Nanobody mutations against a cupin from Dehalogenimonas etheniformans

Target cupin: MTNEILHKSFKTPDQTMTPPNTKVEIVKLGDYTFTKYTFQPGWRWSKDIKPIMKTDFDQVPHVAYQISGRMVIKLAQGKEVEVGPDEPNIVPAGHDAWVIGNEPAVYLTVEMGTKG

Starting nanobody, numbered sequentially rather than by an antibody scheme: QVQLQESGGGLVQAGGSLRLSCAASERSIRPFVLGWFRQAPGREREFLAQINGLLGFTYYAESVKDRTTISRDNAKNTVYLEMNNLNADDTGIYFCAAKLGYFGTVSGGLDYWGQGTQVTVSS

The two are predicted to dock like this:
């Protein structure tokens, strides 16, 4: 932990990456990593990521806050949930997900860094 | 889950280079962020570098970034660490670790760790 107030805008991220139909912006503040995802309309994990990941489902669990836009999350066993703006969500491993509507879906994650 | 095995350690002359391998088994490295850490005697474990298994994005500790390269080969399911211009302070046990996720940092908690490989730098 630091004794300083740390802040930075996502308008000037430390790193920007562009996976298929996605923009990923990363801001590091001390030991924490803030990651903002922007998924374009028509984005779907099984369409955009599965061909390069080569698994049947997304195996990465998510703890996230939905800033804007709407998505459907579908578990491998079939249960579906729609998530929308101002909604935290926790998604277990083994899912597909896709943007619904004509607006991008934007969400945020925060992770503690190497201090462990 | 994923099993990690480091290799390539040993005795290295000061000014020389190390090249370590981390072979993964049981699962593909593609859904993981993989990293290298080291621990010198009496010190805390130190992050060195990480790589995104799917897309290959890298991230380095500032203290070593000018002499360190992390890479991966998804076909061989292996991550590599190269470090040049070694000195005595680089002596320690080098660990490979993995966290399930697209981005972020390998840390503690849900991470998977190898057994470690000793690197000793002689003068």
């Amino acid at each position: 932990m630091t004794n300083e107030i740390l802040h930075k805008s996502f308008k000037t991220p430390d790193q920007t990456m562009t996976p298929p139909n996605t923009k990923v912006e990363i801001v590091k503040l001390g030991d924490y990593t803030f990651t903002k995802y922007t998924f374009q309309p028509g984005w779907r994990w099984s369409k955009d990521i599965k061909p390069i990941m080569k698994t049947d489902f997304d195996q990465v669990p998510h703890v996230a806050y939905q800033i804007s836009g709407r998505m459907v999350i579908k578990l491998a066993q079939g249960k579906e949930v729609e998530v929308g703006p101002d909604e935290p969500n926790i998604v277990p491993a083994g899912h597909d997900a896709w943007v619904i509507g004509n607006e991008p879906a934007v969400y945020l994650t925060v992770e503690m860094g190497t201090k462990g | 889950q994923v099993q990690l095995q480091e290799s390539g350690g040993g005795l290295v002359q000061a000014g020389g280079s190390l090249r370590l391998s981390c072979a993964a088994s049981e699962r593909s490295i593609r859904p993981f962020v993989l990293g290298w850490f080291r621990q010198a005697p009496g010190r805390e474990r130190e992050f060195l570098a990480q790589i995104n298994g799917l897309l290959g994005f890298t991230y380095y500790a500032e203290s070593v970034k000018d002499r360190t390269t992390i890479s991966r080969d998804n076909a061989k399911n292996t991550v590599y660490l190269e470090m040049n211009n070694l000195n005595a302070d680089d002596t320690g046990i080098y660990f490979c670790a993995a966290k399930l996720g697209y981005f972020g940092t390998v840390s503690g908690g849900l991470d998977y760790w190898g057994q470690g490989t000793q690197v000793t730098v002689s003068s």

All structures and outcomes described here are computed predictions, and none has been measured.

1. What does p.Leu100Ile + p.Gly108Arg do in the binder's CDR3? Result: Predicted affinity increases, and this candidate becomes the parent, the design on which further mutations are made. Leu100 lies against target Gln59 and Pro61, whereas Ile100 meets the hydrophobic Val60. Position 108 stays peripheral, exchanging a faint contact with target Gly116 for others along Gly113 to Lys115. Binder Lys99 trades its salt bridge with target Glu111 for a hydrogen bond to the Met112 backbone, and binder Phe103 gains contacts with target Lys28 and Thr35. Neither mutation can be credited alone.

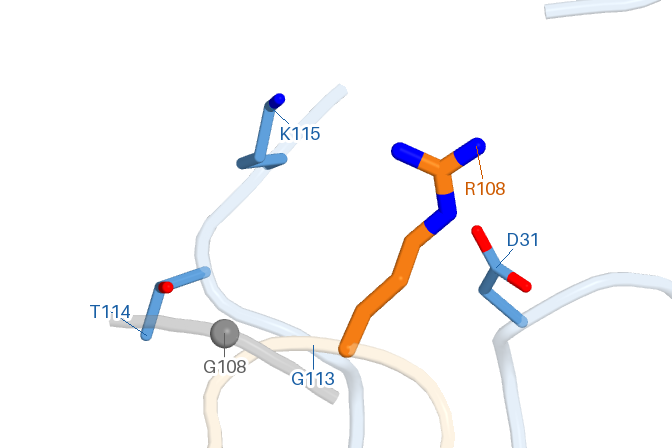
The p.Gly108Arg site near target Asp31 and Gly113 to Lys115, with the old binder overlaid on the new pose, the old side chain gray, the new orange and the target blue. Throughout, dashed lines are the polar contacts of just the one model drawn; some don't hold up in repeat predictions, and the text doesn't count them.

2. How does p.Phe57Thr fare in CDR2? Result: It is predicted to be very harmful. The parent's ring rests on target Met17, and with threonine the binder cannot be placed reliably. A small, partly polar side chain probably makes a poor partner for methionine.

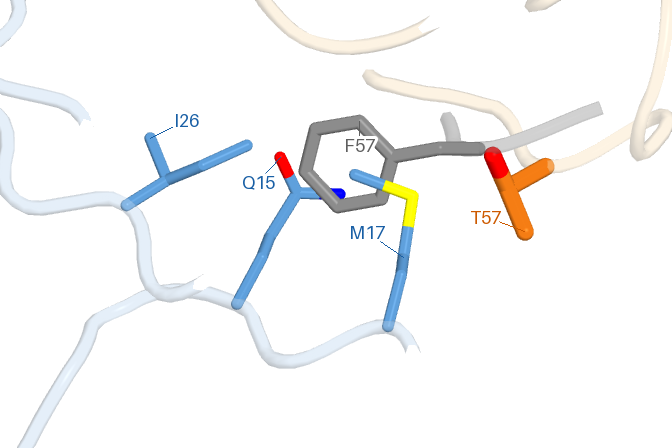
The p.Phe57Thr site beside target Gln15, Met17 and Ile26.

3. What follows from p.Gly101Val + p.Ser107Tyr in CDR3? Result: Predicted affinity decreases sharply, and no dependable complex emerges. In the parent, Gly101 grazes target Val60 and Glu111, while Ser107 brushes target Asp31. Both replacements add bulk, and valine also restricts the backbone, so crowding or a changed loop shape may be responsible.

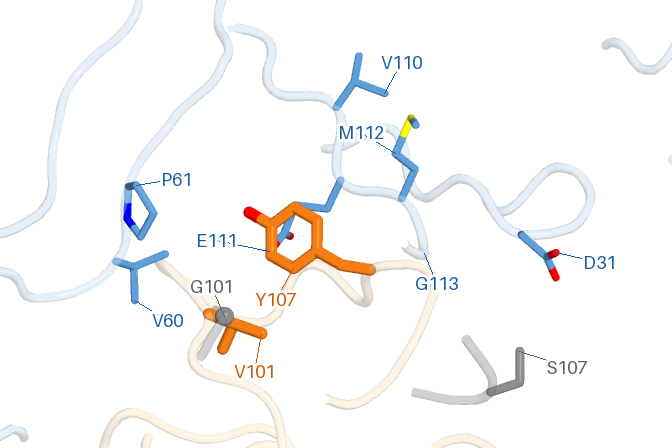
Mutations p.Gly101Val + p.Ser107Tyr on the parent's pose, near target Asp31, Val60 and Glu111.

4. What about p.Lys99Pro + p.Gly101Gln, also in CDR3? Result: The pair is predicted to be very harmful, leaving the binding mode uncertain. Proline cannot supply lysine's hydrogen bond to the target Met112 backbone, and glutamine may not fit where glycine skirts target Val60 and Glu111. Either could also distort the loop.

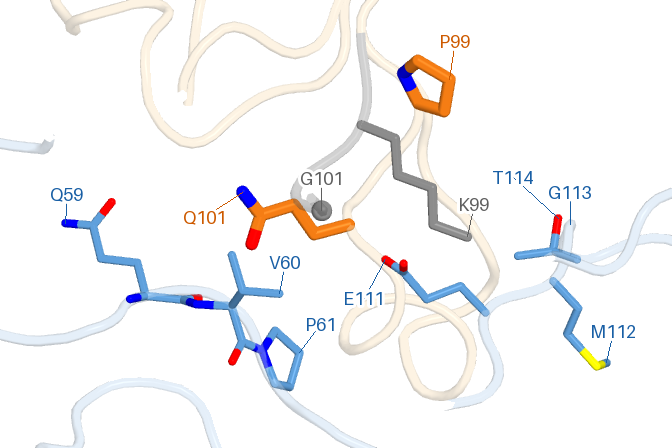
Mutations p.Lys99Pro + p.Gly101Gln on the parent's pose, near target Val60, Glu111 and Met112.

5. How does CDR3 respond to p.Ile100Phe + p.Phe103Tyr? Result: Predicted affinity decreases greatly, with no credible placement. Binder Phe103 nestles among target Met17, Val24, Ile26, Thr35 and Tyr37, where an added hydroxyl may be hard to bury. A ring at binder position 100 could equally crowd target Val60.

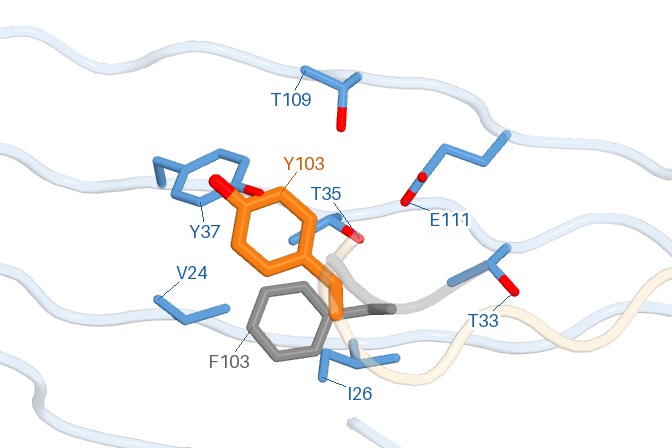
Mutation p.Phe103Tyr on the parent's pose, among target Val24, Ile26, Thr35 and Tyr37.

6. What does p.Phe57Asp do in CDR2? Result: It is predicted to be very harmful, and the complex becomes uncertain. A carboxylate replaces the ring covering target Met17. Together with the threonine candidate, this suggests that the spot disfavors polar side chains.

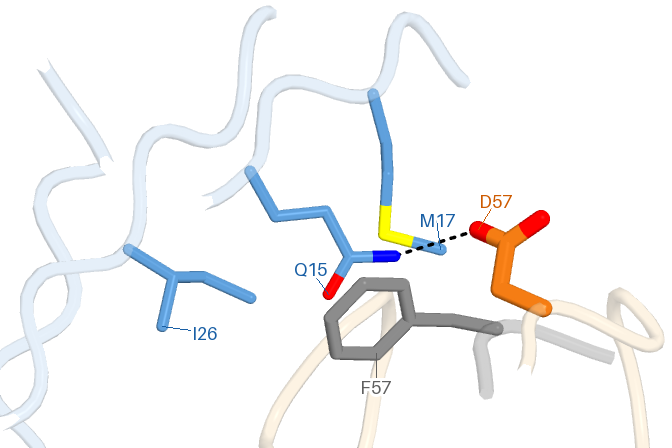
The p.Phe57Asp site with target Gln15, Met17 and Ile26.

7. What is the effect of p.Ile100Leu + p.Tyr102Asn in CDR3? Result: Predicted affinity decreases steeply, and the binder has no well-defined position. Its Tyr102 normally hydrogen-bonds to target Trp45 and Asp58 while lying against Met53, Val60 and His62. Asparagine is probably too short to do both jobs, although the return to leucine beside target Val60 may contribute.

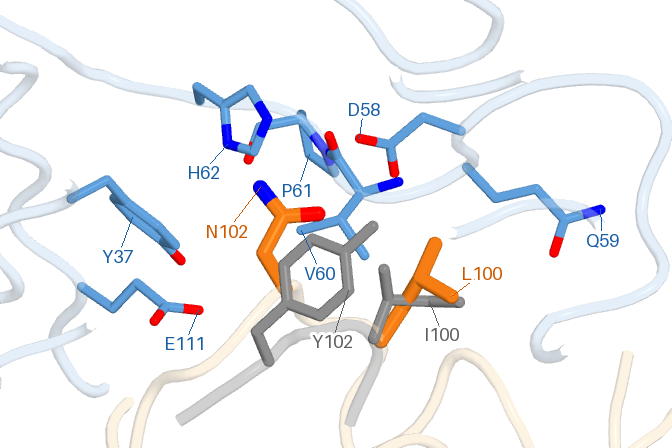
Mutations p.Ile100Leu + p.Tyr102Asn on the parent's pose, near target Asp58, Val60 and His62.

8. How does the CDR2 mutation p.Leu54Ile fare? Result: It is predicted to be very harmful. Leucine leans on Ile52 and Met53 in a target helix, but its isomer yields no reliable complex. Branching closer to the backbone may fit badly, though the contacts do not explain so large an effect.

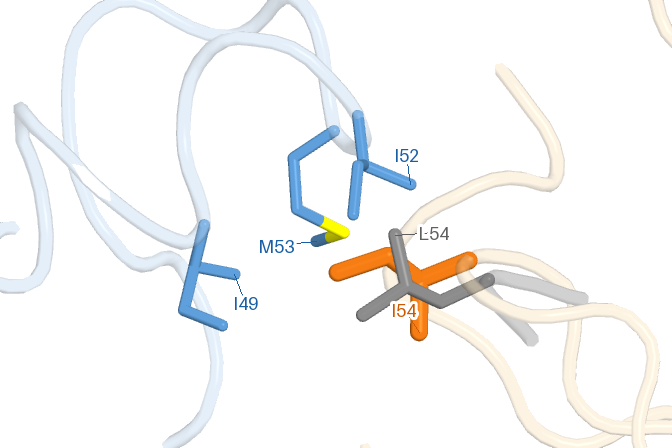
The p.Leu54Ile site beside target Ile49, Ile52 and Met53.

9. What happens with p.Phe57Val in CDR2? Result: It is predicted to be harmless but brings no gain, so the parent keeps Phe57. Valine preserves the contact with target Met17. It resembles threonine in shape, with a methyl in place of the hydroxyl, which suggests that nonpolar character matters more here than size or an aromatic ring.

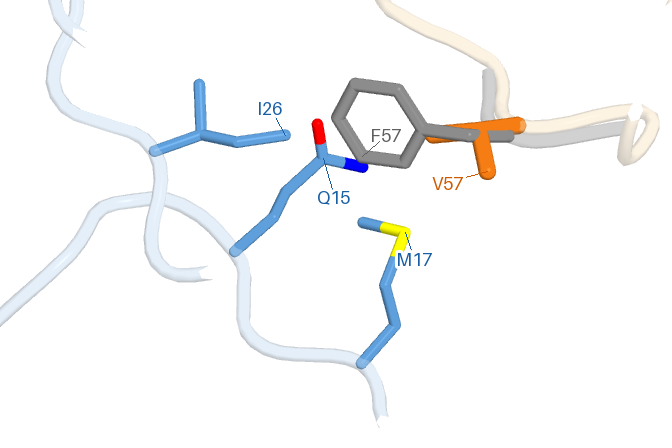
The p.Phe57Val site near target Gln15, Met17 and Ile26.

10. What comes of p.Gln50Thr + p.Phe103Met, spanning CDR2 and CDR3? Result: Predicted affinity decreases sharply, and no convincing arrangement is found. Flexible methionine may replace the flat ring poorly against target Val24, Ile26 and Tyr37. Binder Gln50 only skims target Lys28, but its replacement could alter support for the loops.

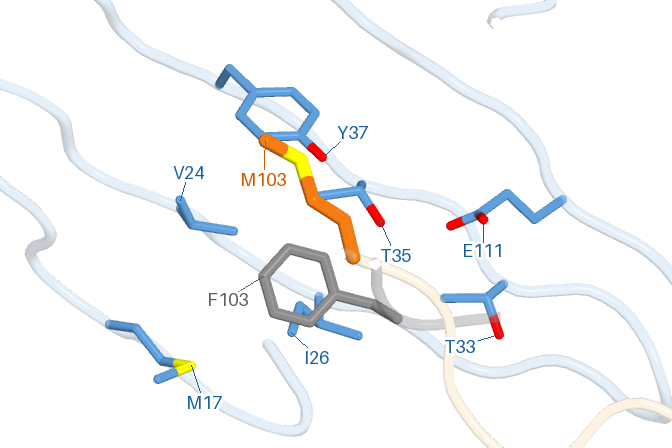
Mutation p.Phe103Met on the parent's pose, among target Met17, Val24, Ile26 and Tyr37.

11. What does p.Leu54Phe do in CDR2? Result: It is predicted to be helpful, and the candidate becomes the parent. Phenylalanine keeps leucine's contacts with target Ile52 and Met53 and also reaches Pro19 and Ile49. Elsewhere, binder Ile100 gains target Gln59, while binder Tyr59 loses target Lys28 and binder Lys99 loses its bond to target Met112. Fuller coverage of the hydrophobic patch plausibly outweighs those losses.

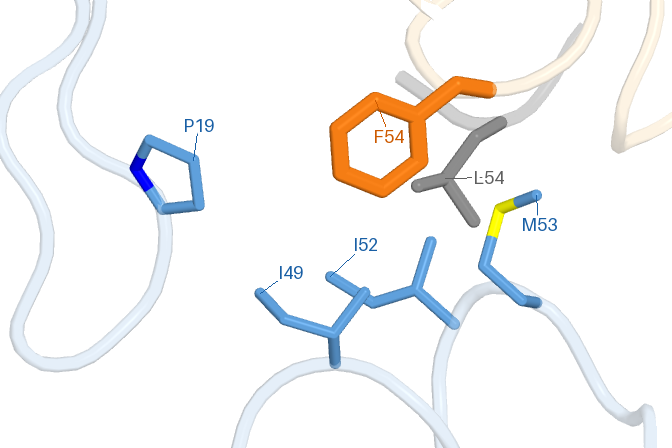
The p.Leu54Phe site among target Pro19, Ile49, Ile52 and Met53.

12. How does p.Val33Thr + p.Ile100Leu, in CDR1 and CDR3, compare with this parent? Result: Predicted affinity decreases greatly. Isoleucine touches target Gln59, Val60 and Pro61, whereas leucine retains only Pro61, although binder Tyr59 regains target Lys28. Isoleucine may suit this target loop better. Binder position 33 has no lasting target contact in either form, but a polar group there could act indirectly.

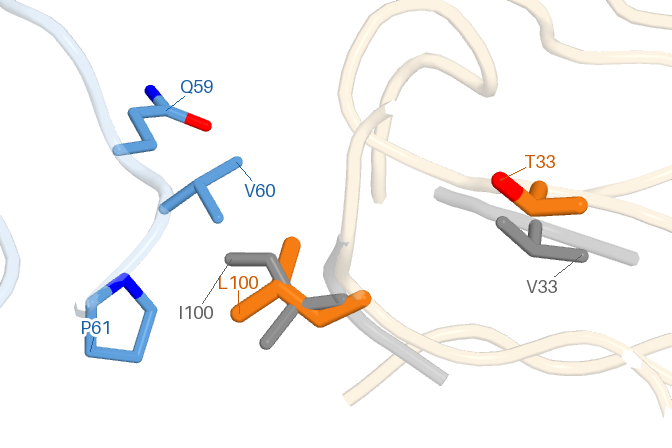
Mutations p.Val33Thr + p.Ile100Leu with target Gln59, Val60 and Pro61.

13. What about p.Arg30Lys + p.Phe103Gly, again in CDR1 and CDR3? Result: The pair is predicted to be harmful. Glycine gives up the ring's broad contact with the target strands and merely grazes Ile26 and Glu111, a likely cost. Binder Lys30 keeps target Met53, leaves the like-charged Lys54 and hydrogen-bonds to the Ile52 backbone, which may partly compensate. Binder Pro31 also loses target Met53, while binder Thr105 gains target Lys28.

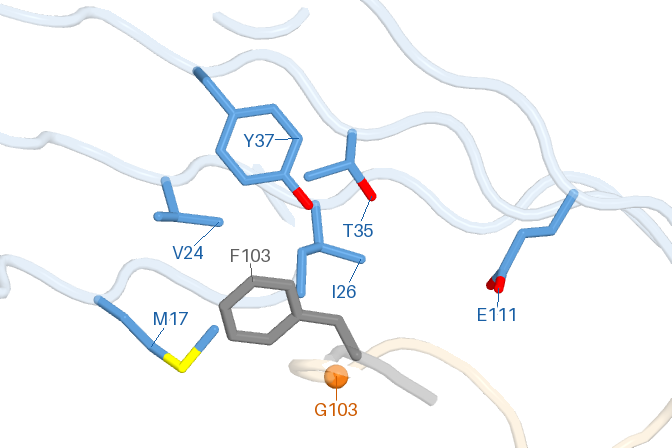
The p.Phe103Gly site with target Met17, Val24, Ile26, Tyr37 and Glu111.

14. What follows from p.Tyr102Arg + p.Phe103Gly in CDR3? Result: Predicted affinity decreases steeply, and the binder cannot be positioned with confidence. Both neighboring rings are gone, along with tyrosine's hydrogen bonds to target Trp45 and Asp58. Since the previous candidate still forms a modelled complex with Gly103, replacing Tyr102 probably adds to the damage.

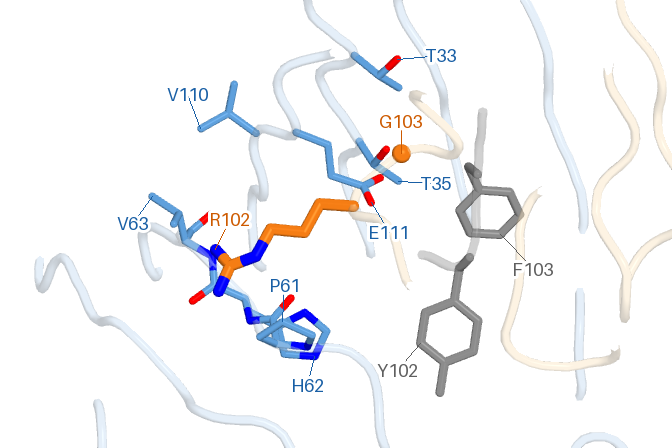
Mutations p.Tyr102Arg + p.Phe103Gly on the parent's pose, near target Thr35, His62 and Glu111.

15. What does p.Tyr102Lys do alone in CDR3? Result: It is predicted to be very harmful, with no trustworthy binding mode. A flexible, charged chain seems unable to replace a ring that fits against target Met53, Val60 and His62 and presents a hydroxyl, even with acidic target Asp58 nearby.

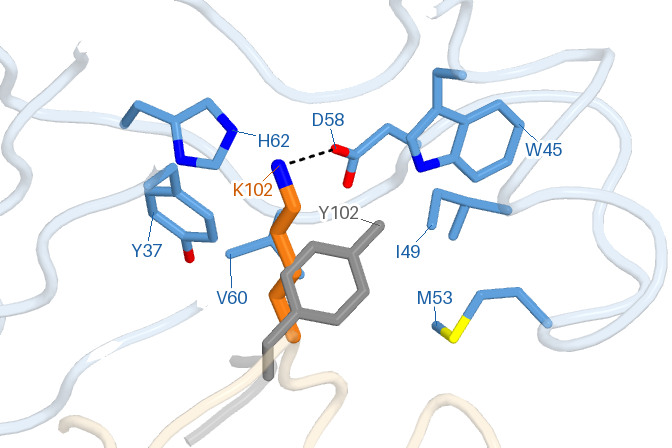
The p.Tyr102Lys site among target Trp45, Met53, Asp58, Val60 and His62.

16. How does p.Arg108Asn + p.Leu110Glu fare in CDR3? Result: Predicted affinity increases, and both mutations are kept. Asn108 brushes target Thr114 and Gly116, where arginine brushes Thr114 and Lys115. Glu110 lightly meets target Gly113 and Thr114, where leucine has no stable contact. Less positive charge near target Lys115 may help, but the effect could be indirect. Binder Lys99 regains its bond to target Met112, the binder's Tyr102 backbone bonds to target Glu111, and binder Phe57 reaches target Lys28. Meanwhile, binder Pro31 and Ile100 lose target Met53 and Gln59, respectively. The two mutations' contributions cannot be separated.

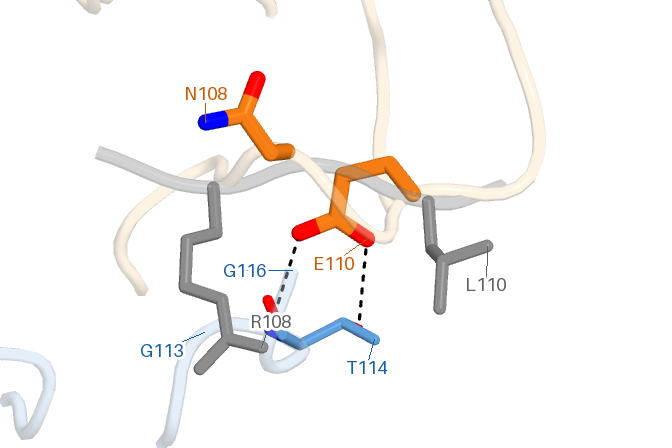
Mutations p.Arg108Asn + p.Leu110Glu near target Gly113, Thr114 and Gly116, with the old binder overlaid on the new pose.

17. What is the effect of p.Phe54Leu + p.Leu55Val in CDR2? Result: The pair is predicted to be very harmful. Leu54 still meets target Ile49, Ile52 and Met53, and Val55 keeps target Met17, but both smaller side chains lose target Pro19. Uncovering that nonpolar ring is a plausible cause.

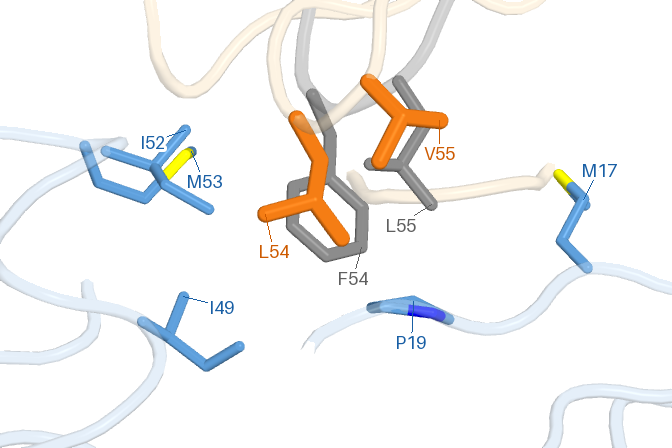
Mutations p.Phe54Leu + p.Leu55Val beside target Met17, Pro19, Ile49, Ile52 and Met53.

The best design is candidate 16, which carries p.Leu54Phe + p.Leu100Ile + p.Gly108Asn + p.Leu110Glu relative to the start and has far higher predicted affinity: QVQLQESGGGLVQAGGSLRLSCAASERSIRPFVLGWFRQAPGREREFLAQINGFLGFTYYAESVKDRTTISRDNAKNTVYLEMNNLNADDTGIYFCAAKIGYFGTVSNGEDYWGQGTQVTVSS

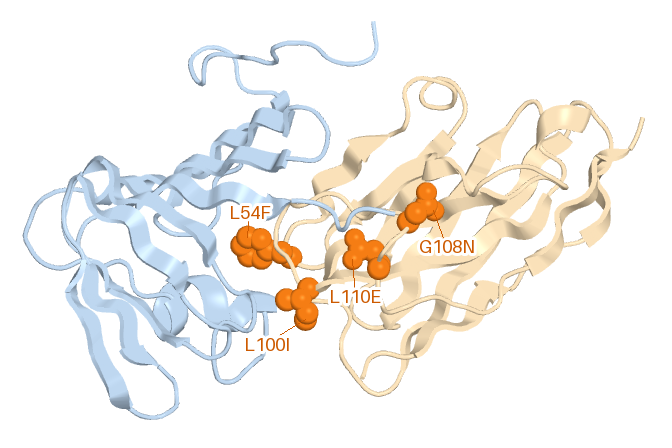
The whole final complex, with the target pale blue, the binder pale orange and side chains that differ from the start as orange spheres.

The predictions favor an interface carried by CDR3 and CDR2. In CDR3, they favor tyrosine at 102, hydrogen-bonded to target Trp45 and Asp58, and phenylalanine at 103, covering the target strands around Val24, Ile26 and Tyr37. Isoleucine at 100 appears to suit target Val60. In CDR2, they favor nonpolar side chains: phenylalanine at 54 to span target Pro19 and the helix, leucine at 55 to reach Pro19, and phenylalanine or valine at 57 against target Met17. At the edge, binder Asn108 and Glu110 are favored as a pair.

The predictions argue against polar residues at binder position 57, isoleucine at 54 and replacement of Tyr102. On the evidence of paired mutations only, they also discourage replacing Phe103, enlarging Gly101, putting proline at 99 and shrinking positions 54 and 55 together.